The target was 17-beta-hydroxysteroid dehydrogenase 14.

Target sequence: MTSLRYEEKVALITGGSRGIGKGCVDVFVENGAKVVFCSNDDTEGQDMERNLNSRGSGKALFIYGDVTQESDIKNIVEKTVEKFGRIDCLINNAGTHPLSHTIDEFSAEDFRKLLDLNLINYFLFSMYSLPHLRKTDGNIINISSLVNQLGQEQAVTYVATKGAITSMTKALAIDEAKYNVRVNS

Starting minibinder: SEEEKEERLEFLLEMLAALNEEYADLQAELREADDDDEEAEEIRAEAEFVWEQIEKVVIEIIRVQIQ

Predicted starting complex, target first:
Amino acid sequence: MTSLRYEEKVALITGGSRGIGKGCVDVFVENGAKVVFCSNDDTEGQDMERNLNSRGSGKALFIYGDVTQESDIKNIVEKTVEKFGRIDCLINNAGTHPLSHTIDEFSAEDFRKLLDLNLINYFLFSMYSLPHLRKTDGNIINISSLVNQLGQEQAVTYVATKGAITSMTKALAIDEAKYNVRVNS
Amino acid sequence: SEEEKEERLEFLLEMLAALNEEYADLQAELREADDDDEEAEEIRAEAEFVWEQIEKVVIEIIRVQIQ
């Protein structure tokens, strides 16, 4: 068998208990990684941790956190480093897709909340993780669904958050290249 | 090899683009349908299936990227 690609490496995955995030956790554990994943669903997260750790490859640690709270984000990154000593890959995935809406149906306050859920946590996880990623020549992968950008009507706020992730990814990739840290979407 | 990785990523991205277009078309059909219509329920089911395929392709793209 080919050696496992991520043996002895550590991945931090946000929104890892469902959907694409869960799939990412599975892939990294399958490849030998020590995976920290977070979500705000403690029951699902704990069950997933137990299941993953029973498989014999890789290791998993679930940390409960509300990604709209900066202190939770900081704590998740700190606990990752406390437990596994390093971070090699950050996958930003946490977020939500609001119900279909016109611009008239969405308040500025609702938009600010969506920004916290879909955009600001990507920035904060990146900010707290980058000192550790620079030490390992690691990478950041920002999950940004393109299906909603290509023609989805009545999603102006959601599309704005995903466009912002794309722009932030490009800018950060330029700034972090000198540390051999890759940033992709 | 890096060439094989890039070829596979290109294939997966083309597949993702096709699925994204199919999903967008289904959502447009759904906006024109009545909420209680049997046709609307069939459109929702097909859209959900296409979305699940999109998720699988994204996960595979990640798998290729970390190899």

All structures here were modelled, so every effect on binding is a prediction rather than a measurement.

## Mutant 1

With Y23->R/I59->K/I62->A, the complex was predicted to form less readily, and the starting design stayed. Binder I59 had rested on target I20 and G23, and I62 on target C24 and I141. The mutant had no reliable placement, perhaps because a charge and a much shorter side chain suited this nonpolar patch poorly.

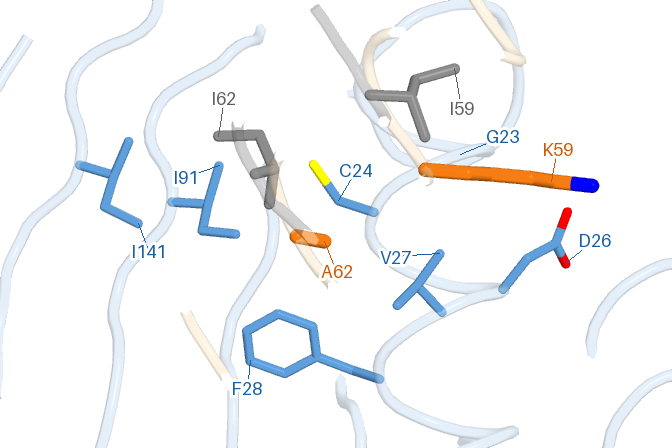
Binder swaps I62->A and I59->K near target G23, C24 and I141, with old side chains gray, new ones orange and target residues blue. Dashes in these pictures mark polar contacts in a single prediction; the text follows the consensus of the predictions, so the two can differ.

## Mutant 2

Y23->Q/I59->L/Q67->W made predicted binding weaker and was dropped. Binder Y23 had lacked a lasting contact, while Q67 had formed a backbone hydrogen bond with target R5. Leucine kept position 59 nonpolar, but without a dependable model of the complex the cause remained unclear.

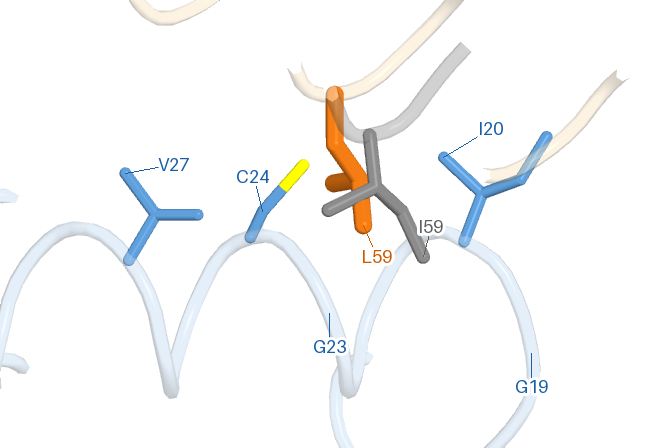
Binder I59->L near target I20 and G23.

## Mutant 3

Predicted affinity increased following V58->H/I59->V, making this the best design so far. Binder H58 lay against target I20 as valine had, while V59 kept the contact with target G23 and gave up I20. Glycine lets a neighboring helix come close, so a shorter side chain may have fitted better, though neither swap was tested alone.

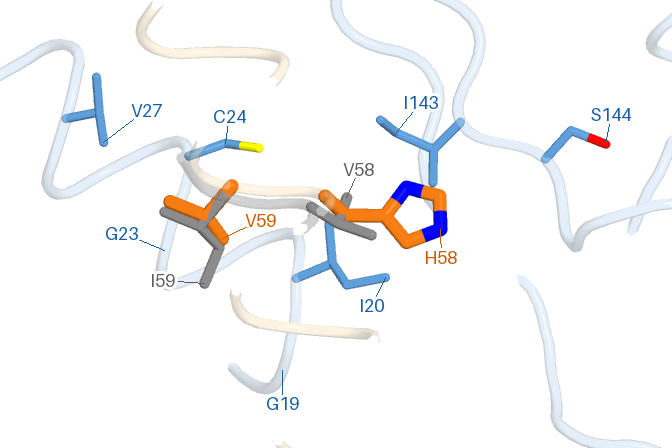
Binder I59->V and V58->H near target I20, G23 and I143.

## Mutant 4

V59->F/I62->L/R63->S greatly weakened predicted binding and was discarded. No convincing complex emerged. Phenylalanine may have been too bulky opposite target G23, and serine could not replace binder R63's salt bridge to target E30. Leucine also reshaped a side chain that had nestled among target C24, I91, I141 and I143.

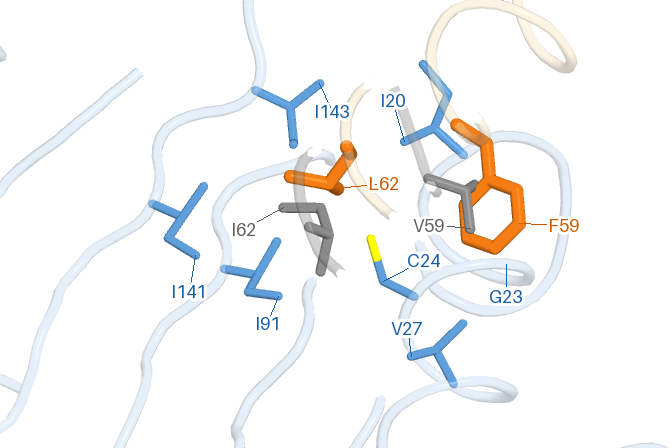
Binder I62->L and V59->F near target G23, C24 and I141.

## Mutant 5

Following A17->L/R63->H/Q65->L, the complex showed severely impaired predicted binding, and mutant 3 stayed. Binder A17 had only grazed target L146, as Q65 had grazed target I141, N184 and S185. The mutant's placement was uncertain, but histidine, short and mostly neutral, was probably a poor substitute for arginine beside target E30.

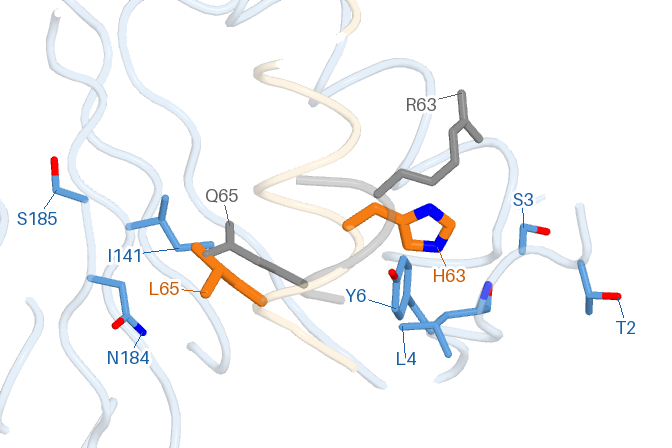
Binder R63->H and Q65->L with target Y6, I141, N184 and S185.

## Mutant 6

The I62->V swap seemed to help in the predictions and was kept. Binder V62 still touched target C24 and I141, but no longer I91 or I143. Elsewhere, binder V59 reached target I20, R31 settled against target Q154, and Q65 hydrogen-bonded to the target S185 backbone. Trimming one methyl group may have let the binder seat better.

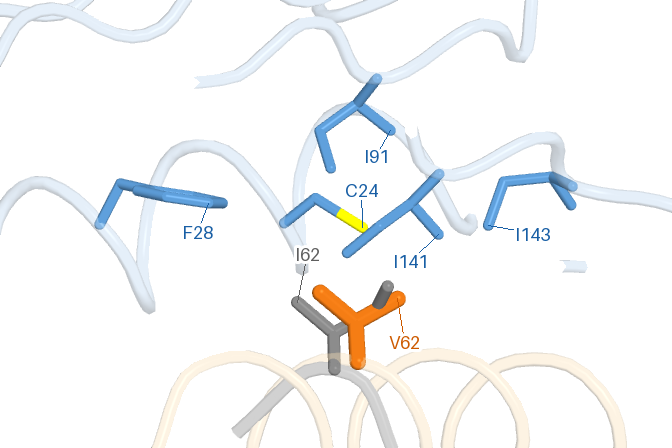
Binder I62->V among target C24, I91, I141 and I143.

## Mutant 7

With R31->Y/E55->L, the complex was expected to form less readily, so neither swap was kept. Binder R31 had made a salt bridge with target E153 and a hydrogen bond with Q154. Tyrosine instead leaned on target S100 and Q154 and hydrogen-bonded to E105, while L55 retained target G19 and I20. Losing a positive charge beside an acidic loop may have hurt.

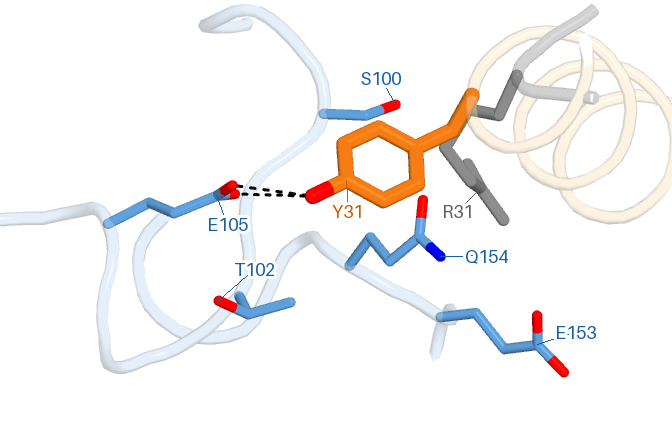
Binder R31->Y near target S100, E105, E153 and Q154.

## Mutant 8

Q27->L/H58->V made computed binding weaker, leaving mutant 6 in place. Binder L27 gained a contact with target Q152, and V58 touched target I143 as well as I20. However, binder Q65 lost its hydrogen bond to target S185, and I66 and Q67 lost theirs to target R5. The added packing apparently did not repay those losses.

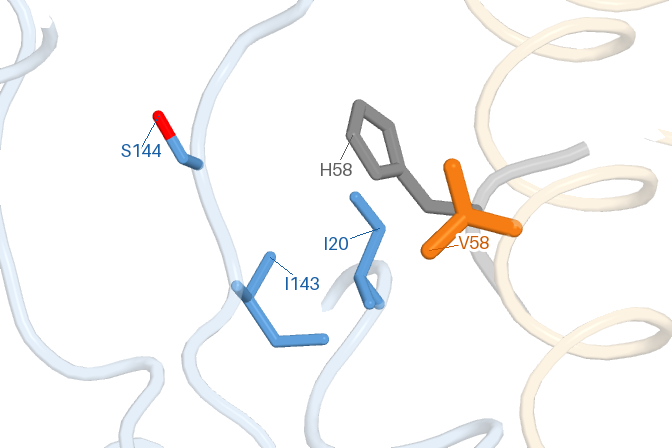
Binder H58->V near target I20, I143 and S144.

## Mutant 9

Against the best design so far, predicted affinity rose following L13->R/E38->P/Q65->M, and all three were carried forward. Binder L13 had merely brushed target L146, whereas arginine hydrogen-bonded to the target S185 backbone. M65 gave up glutamine's bond to that residue and lay along target I141 and N184, a plausible fit for a flexible nonpolar chain. Binder position 38 had no stable contact before or after.

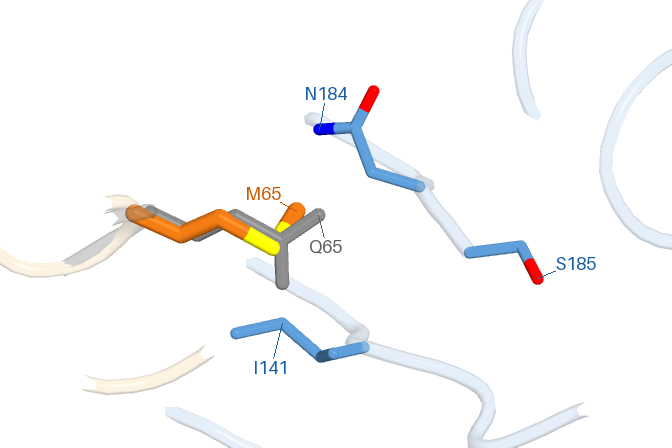
Binder Q65->M near target I141, N184 and S185.

## Mutant 10

A17->S/I66->F sharply weakened modelled binding and was dropped. Serine lost binder A17's faint contacts with target L146 and L150. F66 kept target Y6 and F28 and added K9 and C89, but binder R63's salt bridge to target E30 and Q67's bond to target R5 disappeared. The ring may have displaced the end of the helix.

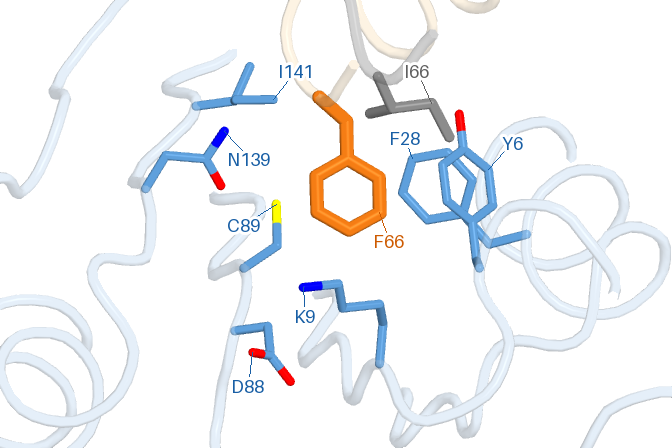
Binder I66->F among target Y6, K9, F28 and C89.

## Mutant 11

Following A17->L/E55->M/Q67->Y, the complex showed poorer predicted binding, and mutant 9 stayed. Binder L17 pressed more fully on target L146 and L150, and M55 touched target G19 and I20 as glutamate had. Y67 rested against target R5 without the former backbone hydrogen bond, a loss that may have outweighed the new packing.

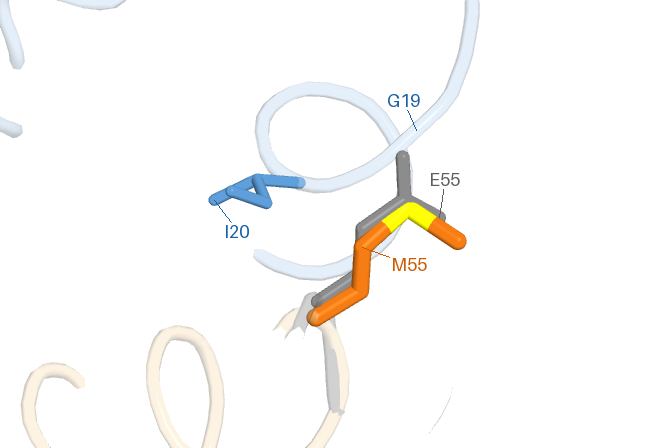
Binder E55->M beside target G19 and I20.

## Mutant 12

The L16->V/N20->H/Q67->R swaps seemed to hurt predicted binding and were discarded. Binder V16 still met target L146, and H20 lay on target V147, which asparagine had only skimmed. R67 lost the backbone bond to target R5 and hardly reached it, possibly because the two arginines repelled each other.

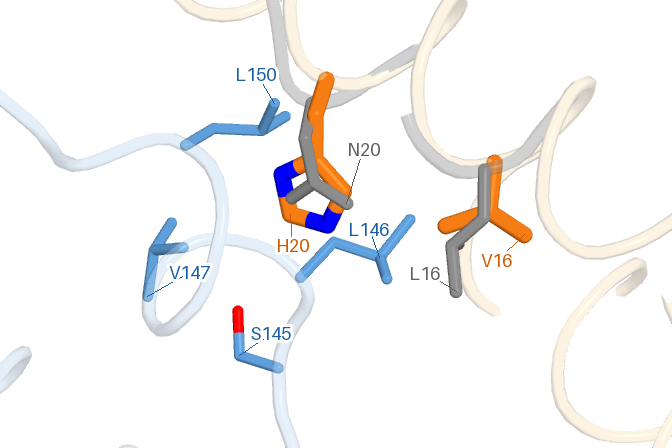
Binder N20->H and L16->V near target S145, L146 and V147.

## Mutant 13

With L16->F/R31->I/E55->D, the complex was predicted to form far less readily, so the swaps were dropped. Binder F16 kept target L146, while the shorter D55 held target I20 but lost G19. I31 touched target E153 and Q154 but could not form arginine's salt bridge, which probably contributed.

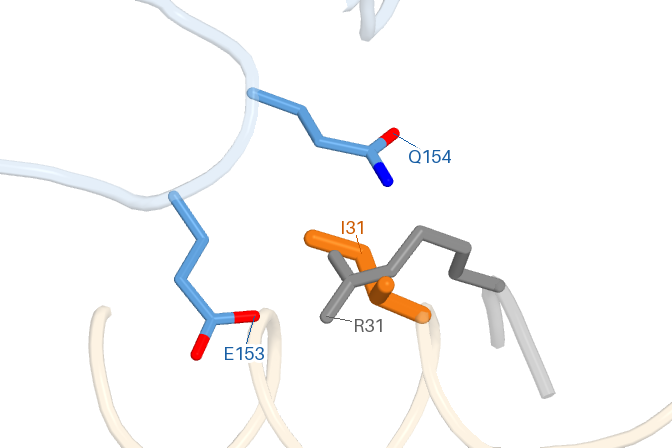
Binder R31->I beside target E153 and Q154.

## Mutant 14

N20->E/E22->R/D34->P made predicted binding stronger and gave a new best design so far. Where binder N20 had made only glancing contact, the longer glutamate hydrogen-bonded to target S145 and the L146 backbone. Binder R31 gained a salt bridge with target E105 and a bond to the S100 backbone, and H58 reached target I143. Binder positions 22 and 34 had no persistent contacts, so E20 was the likeliest contributor, though it was not isolated.

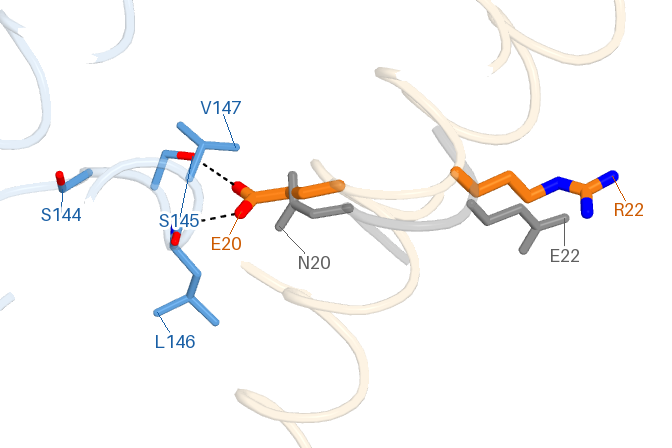
Binder N20->E and E22->R with target S145, L146 and V147.

## Mutant 15

Relative to the best design so far, predicted affinity fell steeply following Y23->K/Q27->L/I66->L, and none was kept. Binder K23 and L27 traded faint contacts with target H97 and S100 for equally faint ones with Q152. L66 lost target V27 but gained a backbone bond to R5. Binder E20's bond to target L146 vanished, and R31 left target S100 and E105 for E153, suggesting a disturbed polar network.

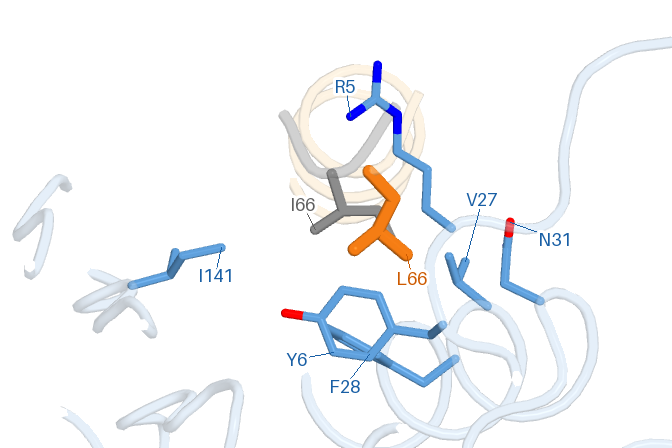
Binder I66->L near target R5, Y6, V27 and F28.

## Mutant 16

R31->I/E55->R weakened predicted binding and was dropped. Binder I31 touched target S100, E153 and Q154, but lacked arginine's hydrogen bonds and its salt bridge to target E105, a likely cost. R55 kept target G19 and I20, while binder H58 lost target I143 and V59 lost target I20.

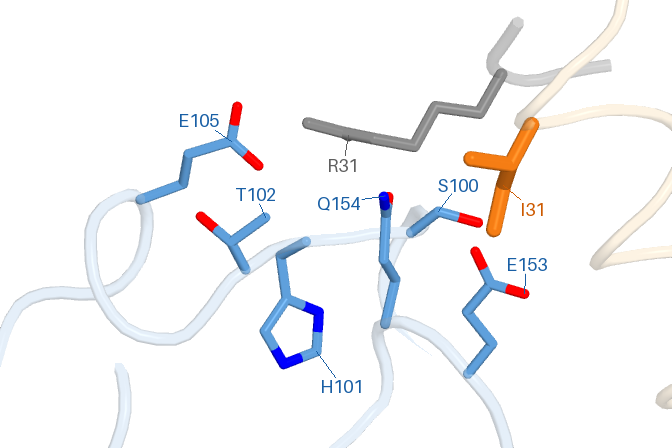
Binder R31->I near target S100, E105, E153 and Q154.

## What the target wants

Mutant 14 was the best overall, with a confidently modelled interface and far better predicted binding than the start.

Final sequence: SEEEKEERLEFLREMLAALEERYADLQAELREAPDDDPEAEEIRAEAEFVWEQIEKVHVEIVRVMIQ

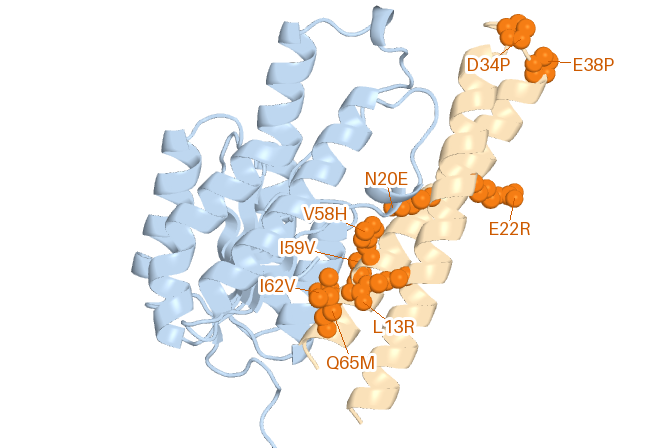
The whole final complex, with the target pale blue, the binder pale orange and side chains that differ from the start as orange spheres.

The predictions favored compact nonpolar side chains on the binder's second helix: V59 over target I20 and G23, V62 against C24 and I141, and I66 against Y6, V27 and F28. Binder H58 and M65 flanked this core, reaching target I143 and N184. Only I62->V was tested alone, so the other preferences were inferred from combined swaps.

Around the core, the models favored polar side chains with specific partners. Binder R31 paired with target E105, S100 and Q154, E20 with target S145 and the L146 backbone, R13 with the target S185 backbone, and R63 with target E30. Binder Q67 supported a backbone bond to target R5.

The predictions argued against aromatic bulk at binder positions 59 and 66, removing the arginines at 31 and 63, and placing a positive charge beside target R5. Every mutant that replaced binder E55 or Q67 also fared worse, and added packing repeatedly failed to help when hydrogen bonds or salt bridges were lost with it.